The target was a thermonuclease family protein from Alphaproteobacteria, with the sequence: MPALAAAVSFPRCAIMPVGNCVVDGDTFHYDGLKIRIADIDTPETNPPRCAYEADLGRRATSRLQQLLAAGPIDLRRIDRDEDTYGRKLRIVMRDGQSIGRILVAEGLARTWTGRRQPWC

The starting design was a helical minibinder of 86 residues: DEALFEYMMEEFKDMARKYRRTGREIVRKGRNRRLEREFERDMRRFERYAERRMRRVRDNPYALIKALEEITEFMVAFLIKYEANQ

Here is the predicted structure of the unmutated complex.
Amino acid sequence: MPALAAAVSFPRCAIMPVGNCVVDGDTFHYDGLKIRIADIDTPETNPPRCAYEADLGRRATSRLQQLLAAGPIDLRRIDRDEDTYGRKLRIVMRDGQSIGRILVAEGLARTWTGRRQPWC
Amino acid sequence: DEALFEYMMEEFKDMARKYRRTGREIVRKGRNRRLEREFERDMRRFERYAERRMRRVRDNPYALIKALEEITEFMVAFLIKYEANQ
């Protein structure tokens, strides 16, 4: 069993989330907060608008689970603390590296430009 | 328990509203009135089926969660079917 057996778990969120869990590639629950990763946008998964968005969104979700479970993270604040839905806006860091930037480099996310861009 | 069932039924209804809106946007782009009518009919039938399925297991929390997970998977496939038929 790799690091999963010894590391903090980040499963997919159940319909009634309890504890740490991942909603999709840019949204997760951590330490009692719902976090939106502020510097990226990932494909929508519920509902997706096309097969490409559904597949890429699923892959982004799984990759975020792996990245979050790999070790401790730091949440870096930005000027705005919450979005209009009450999610905490944070840049997620590990050892000086942005986890959001990793997702962008792997083609699973795009840099956030201030508005949602279509995937289809 | 009754509280769990009501919570999950409301979650389903919220999700169904989102899927209806997105599906309407998808089929309108194709400008095919027959597909639009088929989408509306099929979505209504699916929503009724899904509600009945959840009610059949309303007293079993495990089965209720599993049903909603499967219903969600079917809704994704349903939207993708209509997007592909544009």
């Amino acid at each position: 069993m790799p690091a999963l057996a010894a590391a903090v778990s980040f499963p997919r969120c159940a319909i009634m989330p309890v504890g740490n869990c991942v909603v999709d590639g840019d949204t997760f629950h951590y330490d009692g907060l719902k976090i939106r990763i502020a510097d990226i946008d990932t494909p929508e998964t519920n509902p997706p608008r096309c097969a490409y968005e559904a597949d890429l969104g699923r892959r982004a979700t799984s990759r975020l689970q792996q990245l979050l479970a790999a070790g401790p993270i730091d949440l870096r604040r930005i000027d705005r603390d919450e979005d209009t839905y009450g999610r905490k806006l944070r840049i997620v860091m590990r050892d000086g590296q942005s986890i959001g930037r990793i997702l962008v480099a792997e083609g699973l996310a795009r840099t956030w430009t201030g508005r949602r861009q279509p995937w289809c | 328990d009754e509280a769990l069932f009501e919570y999950m039924m409301e979650e389903f209804k919220d999700m169904a509203r989102k899927y209806r809106r997105t599906g309407r946007e998808i089929v309108r782009k194709g400008r095919n009135r027959r597909l639009e009518r088929e989408f509306e009919r099929d979505m209504r039938r699916f929503e009724r089926y899904a509600e009945r399925r959840m009610r059949r297991v309303r007293d079993n929390p495990y089965a209720l969660i599993k049903a909603l997970e499967e219903i969600t998977e079917f809704m994704v496939a349903f939207l993708i079917k209509y997007e592909a038929n544009q």

The site consisted mostly of two target loops. One presented the hydrophobic side chains of I15 and M16, while the other ran from N46 through P47, P48 and R49 to C50, leading into a helix at A51. The binder met both loops with its first and third helices. No measurements entered this work, and every structure and effect described is a prediction.

## Trial 1: Y19F

Binder Y19, in helix 1, lay against target N46 and P47 and hydrogen-bonded to N46. The predicted effect of Y19F on binding was detrimental, and the starting design remained the parent sequence. The variant could not be placed reliably on the target, but since phenylalanine lacks only the hydroxyl, the loss of the hydrogen bond was the likely cause.

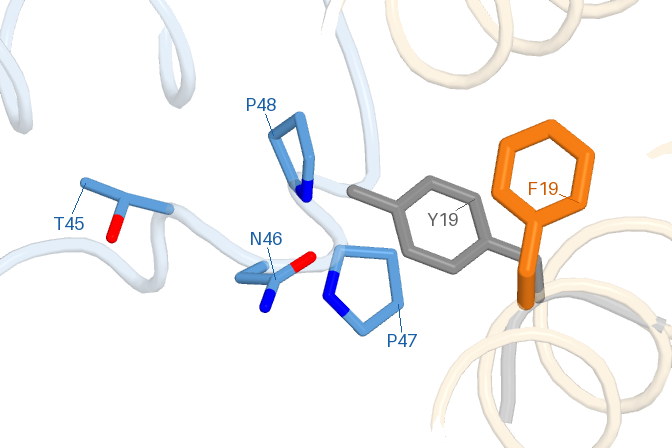
Y19F overlaid on the parent pose near target N46 and P47, with the old side chain in gray, the new one in orange and target residues in blue. Dashes in these pictures mark polar contacts in a single prediction; the description keeps to bonds found in a majority of the models.

## Trial 2: E83G

E83G removed a helix 3 side chain that rested on target C50. Following this replacement, the binder was predicted to bind more weakly, and E83 was retained. No dependable pose emerged. Glycine may have both given up the contact and loosened the helix.

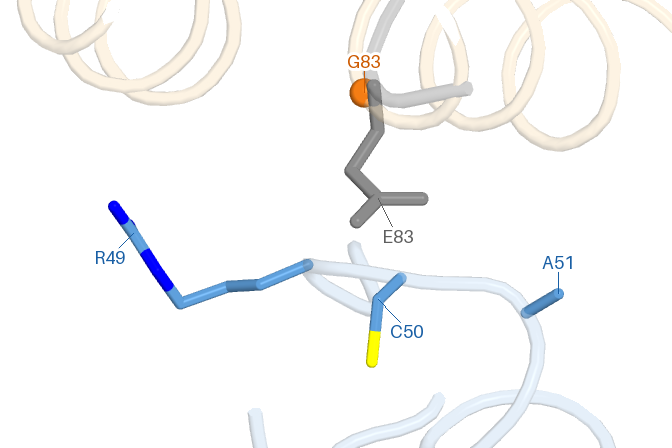
E83G beside target R49, C50 and A51.

## Trial 3: E83K

E83K reversed the charge of the same binder residue, next to target C50. On this prediction, the replacement would make binding weaker, so it was dropped. Its contacts were uncertain, but lysine is long and suits a helix, which suggested that those properties alone could not stand in for glutamate.

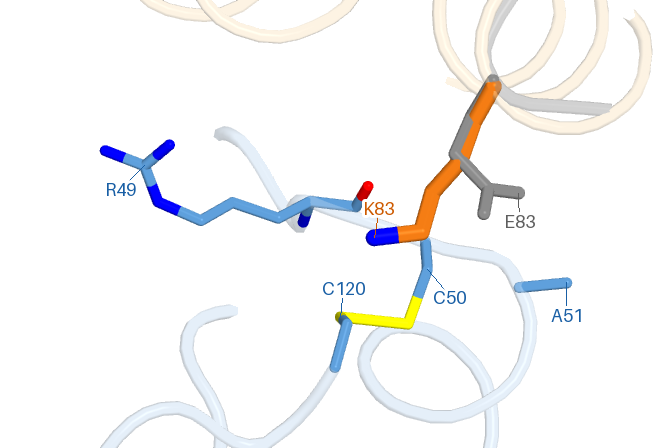
E83K overlaid on the parent pose, with target R49, C50, A51 and C120.

## Trial 4: E25R

Binder E25, in helix 1, formed a salt bridge with target R49. The computed effect of E25R on binding was unfavorable, and the parent sequence stood. Although the geometry was unresolved, an attraction between opposite charges had presumably become a repulsion between arginines.

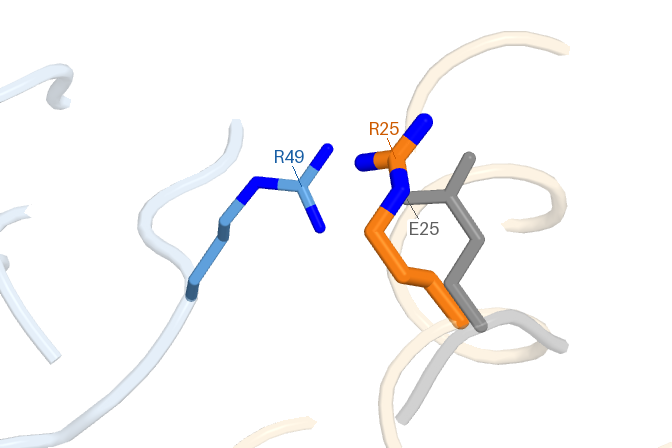
E25R superimposed on the parent pose beside target R49.

## Trial 5: T22V

Binder T22, in helix 1, sat against target P47 and R49. Following T22V, the binder was predicted to bind more strongly, and the variant became the parent sequence. Valine kept the same neighbors. It has a methyl group in place of the threonine hydroxyl, which probably better suited the proline ring and the aliphatic part of the arginine. The gain came even though binder R21 now approached the like charge of target R49.

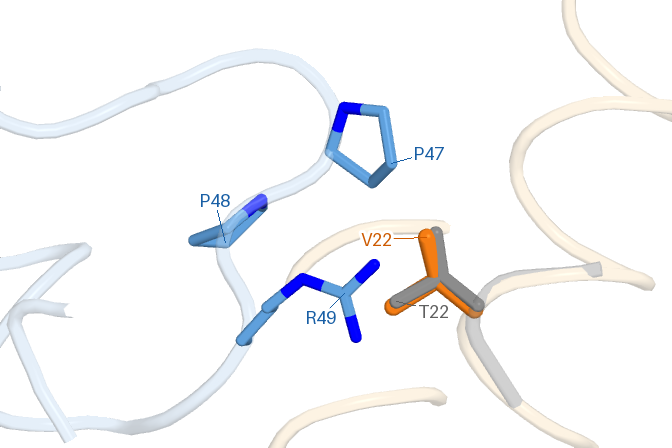
T22V with target P47, P48 and R49.

## Trial 6: K18E+Y19F

K18E+Y19F altered adjacent helix 1 residues, of which K18 only grazed target P47, while Y19 engaged both N46 and P47. On this prediction, the pair would make binding much weaker, and neither replacement was kept. The complex could not be modelled with confidence. Y19F had already been unfavorable in the starting design, and the charge reversal may have added to the cost.

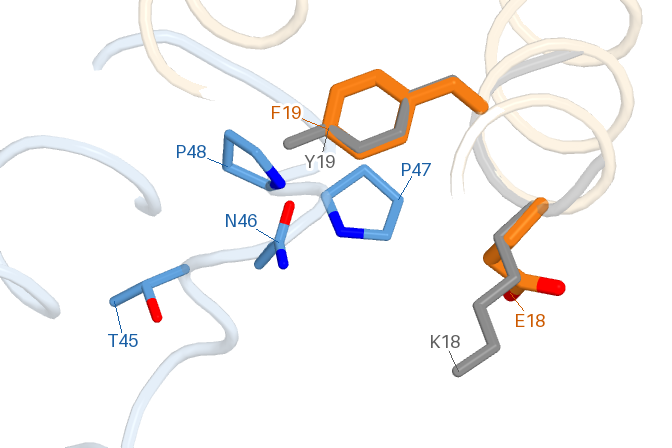
K18E+Y19F overlaid on the parent pose, with target T45 to P48.

## Trial 7: I65Q

Binder I65, in helix 3, had no persistent contact with the target. The predicted effect of I65Q on binding was favorable, and it joined T22V in the parent sequence. Glutamine lay against target A14 and hydrogen-bonded to the backbone of I15. Loops often leave backbone groups available for pairing, and the amide appeared to exploit this as isoleucine could not.

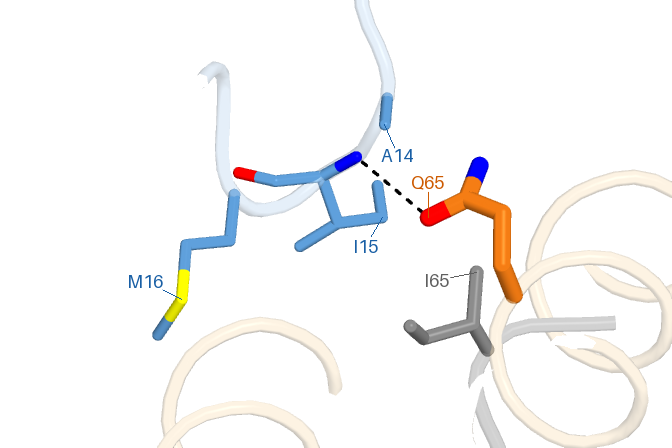
I65Q beside target A14, I15 and M16.

## Trial 8: E83I

E83I put a branched hydrophobic residue in place of the binder glutamate that touched target C50. Following the replacement, the binder was expected to bind far more weakly, and E83 stayed. No reliable placement was found. Taken with glycine and lysine, the result pointed to a preference for the charge or hydrogen-bonding capacity of glutamate.

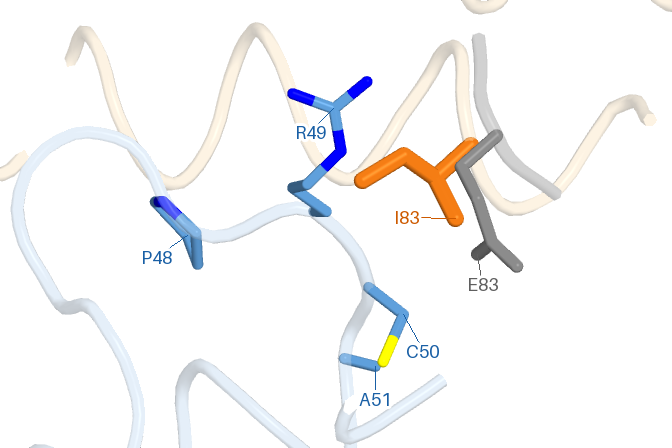
E83I with target P48, R49, C50 and A51.

## Trial 9: K18R+Y19R

K18R+Y19R introduced arginines into helix 1, where K18 now rested on target P47 and Y19 contacted N46 and P47. On this prediction, the pair would weaken binding greatly, and it was discarded. The bound arrangement was uncertain. Loss of the tyrosine ring and extra positive charge near the loop bearing target R49 were plausible causes, though the two replacements could not be separated.

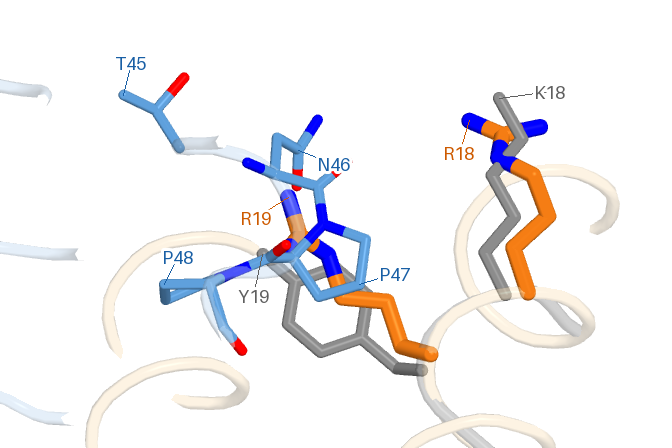
K18R+Y19R superimposed on the parent pose, with target T45 to P48.

## Trial 10: K18L

K18L changed only the binder lysine lying against target P47. Its computed effect on binding was strongly detrimental, and lysine was retained. There was no trustworthy pose to inspect, but a hydrophobic side chain was apparently not enough here. The reach or charged tip of lysine may have mattered.

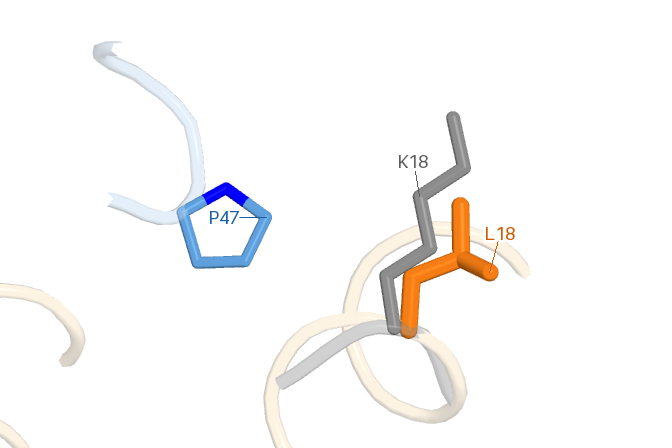
K18L overlaid on the parent pose beside target P47.

## Trial 11: Y7Q+E25K

In helix 1 of the parent sequence, Y7 leaned on target M16 and E25 paired with target R49. Following Y7Q+E25K, the binder was predicted to bind much more weakly, and the variant was set aside. Its position on the target was poorly defined. The pair may have disturbed both loop contacts, removing an aromatic surface at one and reversing a complementary charge at the other.

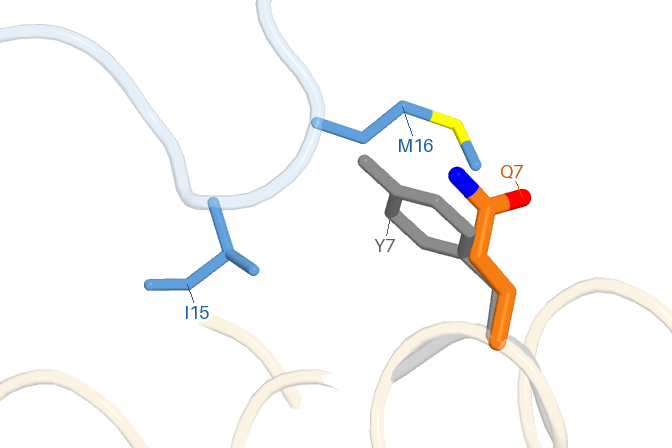
Y7Q overlaid on the parent pose, with target I15 and M16.

## Trial 12: Y49R+M75H

Neither binder Y49, in helix 2, nor binder M75, in helix 3, touched the target consistently. On this prediction, Y49R+M75H would make binding far weaker, so the parent sequence was unchanged. The variant had no reliable pose, and the earlier contacts did not explain the loss. An effect on the binder's own fold was possible.

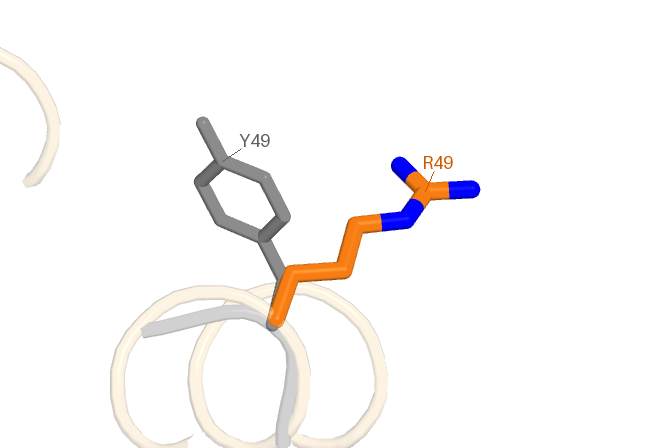
Binder Y49R superimposed on the parent pose, with no target residue near enough to be drawn.

## Trial 13: M15H

Binder M15, in helix 1, lay against target N46. The predicted effect of M15H on binding was severely detrimental, and methionine was kept. The new contacts could not be established. A rigid, more polar ring may have fitted poorly in a space that flexible methionine could fill.

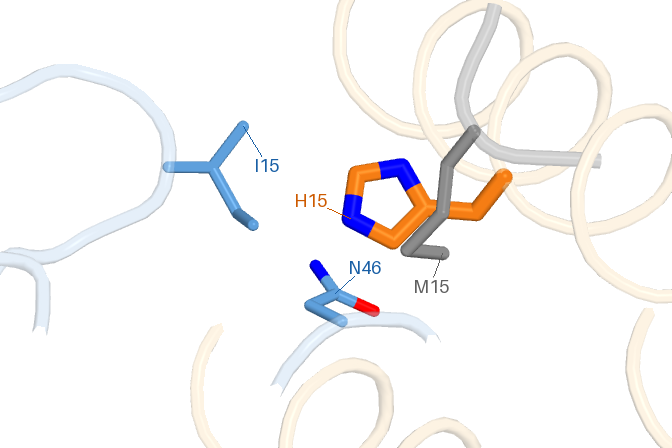
Binder M15H with target I15 and N46.

## Trial 14: E25D

E25D shortened the binder side chain that formed the salt bridge with target R49, while preserving its charge. Following this replacement, the binder was expected to bind far more weakly, and E25 remained. No pose was dependable, but negative charge alone seemed insufficient. Aspartate may have fallen short of the arginine, and it is also less favorable in a helix.

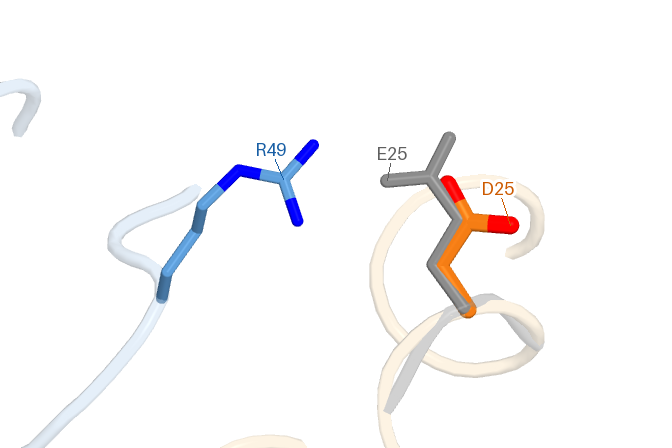
E25D overlaid on the parent pose beside target R49.

## Trial 15: A50V+M75H

Binder A50, in helix 2, and M75, in helix 3, both lacked stable contact with the target. On this prediction, A50V+M75H would make binding much stronger, and both replacements entered the parent sequence.

H75 settled against target P47 and P48 and hydrogen-bonded to the P48 backbone, whereas V50 still made no lasting contact. Elsewhere, binder K18 gained a hydrogen bond to the backbone of target N46, binder I26 met target R49, and binder L79 met target P48. Binder V76 and I80 lost their contacts with target P48 and A51, respectively.

Histidine plausibly suited this loop by offering both a flat face for the prolines and a polar nitrogen for the backbone. It could not be credited alone, however, since M75H had accompanied a large predicted loss when paired with Y49R. Valine may have adjusted the packing of the helices, or Y49R may have masked a benefit of histidine.

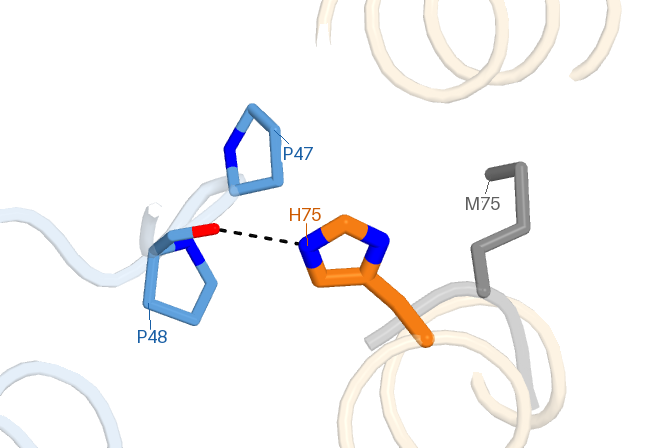
M75H with target P47 and P48.

## Trial 16: E11F+I26K

In helix 1, binder E11 rested on target I15 and binder I26 on target R49. The computed effect of E11F+I26K on binding was strongly unfavorable, and the pair was not adopted. F11 still touched target I15, and K26 hydrogen-bonded to the backbone of target R49. Binder V76 reached target A54, but binder K18 lost its hydrogen bond to the target N46 backbone. That loss, a positive charge beside target R49, or the bulk of phenylalanine could have outweighed the new contacts.

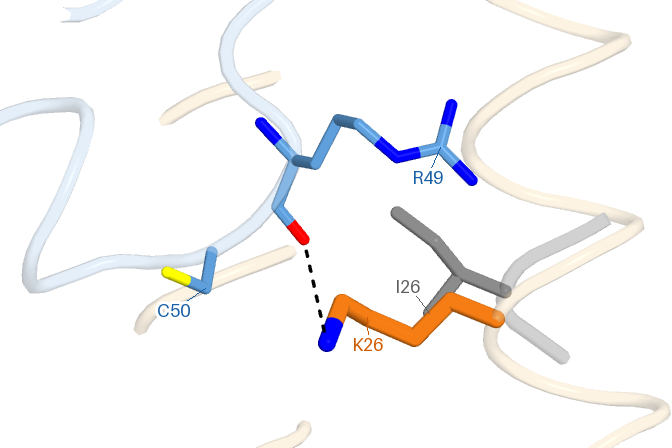
I26K beside target R49 and C50.

## The final design and the preferences of the target

The best design carried T22V+A50V+I65Q+M75H and had the sequence: DEALFEYMMEEFKDMARKYRRVGREIVRKGRNRRLEREFERDMRRFERYVERRMRRVRDNPYALQKALEEITEFHVAFLIKYEANQ

It was predicted to bind far more strongly than the starting design, and its interface was modelled with confidence.

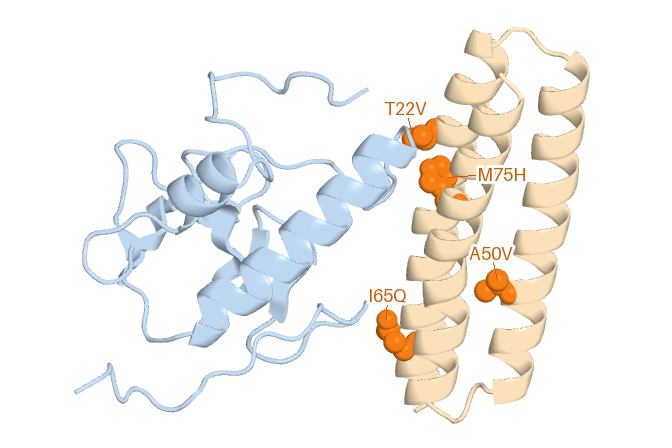
The final complex, with the target in pale blue, the binder in pale orange and the side chains that differ from the start as orange spheres.

The predictions favored a binder that covered the nonpolar surfaces of both loops while hydrogen-bonding to their backbones. At the first loop, binder Y7 covered target M16, and binder M8, E11, M15 and L68 surrounded target I15. Flexible methionine was preferred to histidine at binder position 15, and a glutamine at 65 supplied the backbone hydrogen bond.

Around target N46, P47 and P48, the favored binder residues were a long, charged lysine at 18, a tyrosine with its hydroxyl at 19, a small nonpolar valine at 22, and histidine at 75 in combination with valine at 50. Target R49 was best matched by a full-length glutamate at binder position 25, with hydrophobic I26 and L79 alongside. Glutamate was also preferred at binder position 83, where it finally touched target C50 and A51 and hydrogen-bonded to the A51 backbone.

The predictions disfavored shortening or reversing the charge of binder E25, removing the Y19 hydroxyl, exchanging K18 for leucine, and replacing E83 with glycine, lysine or isoleucine. Every variant that added a lysine or arginine to the binder was also predicted to bind more weakly, although several carried a second replacement that may have shared the cost.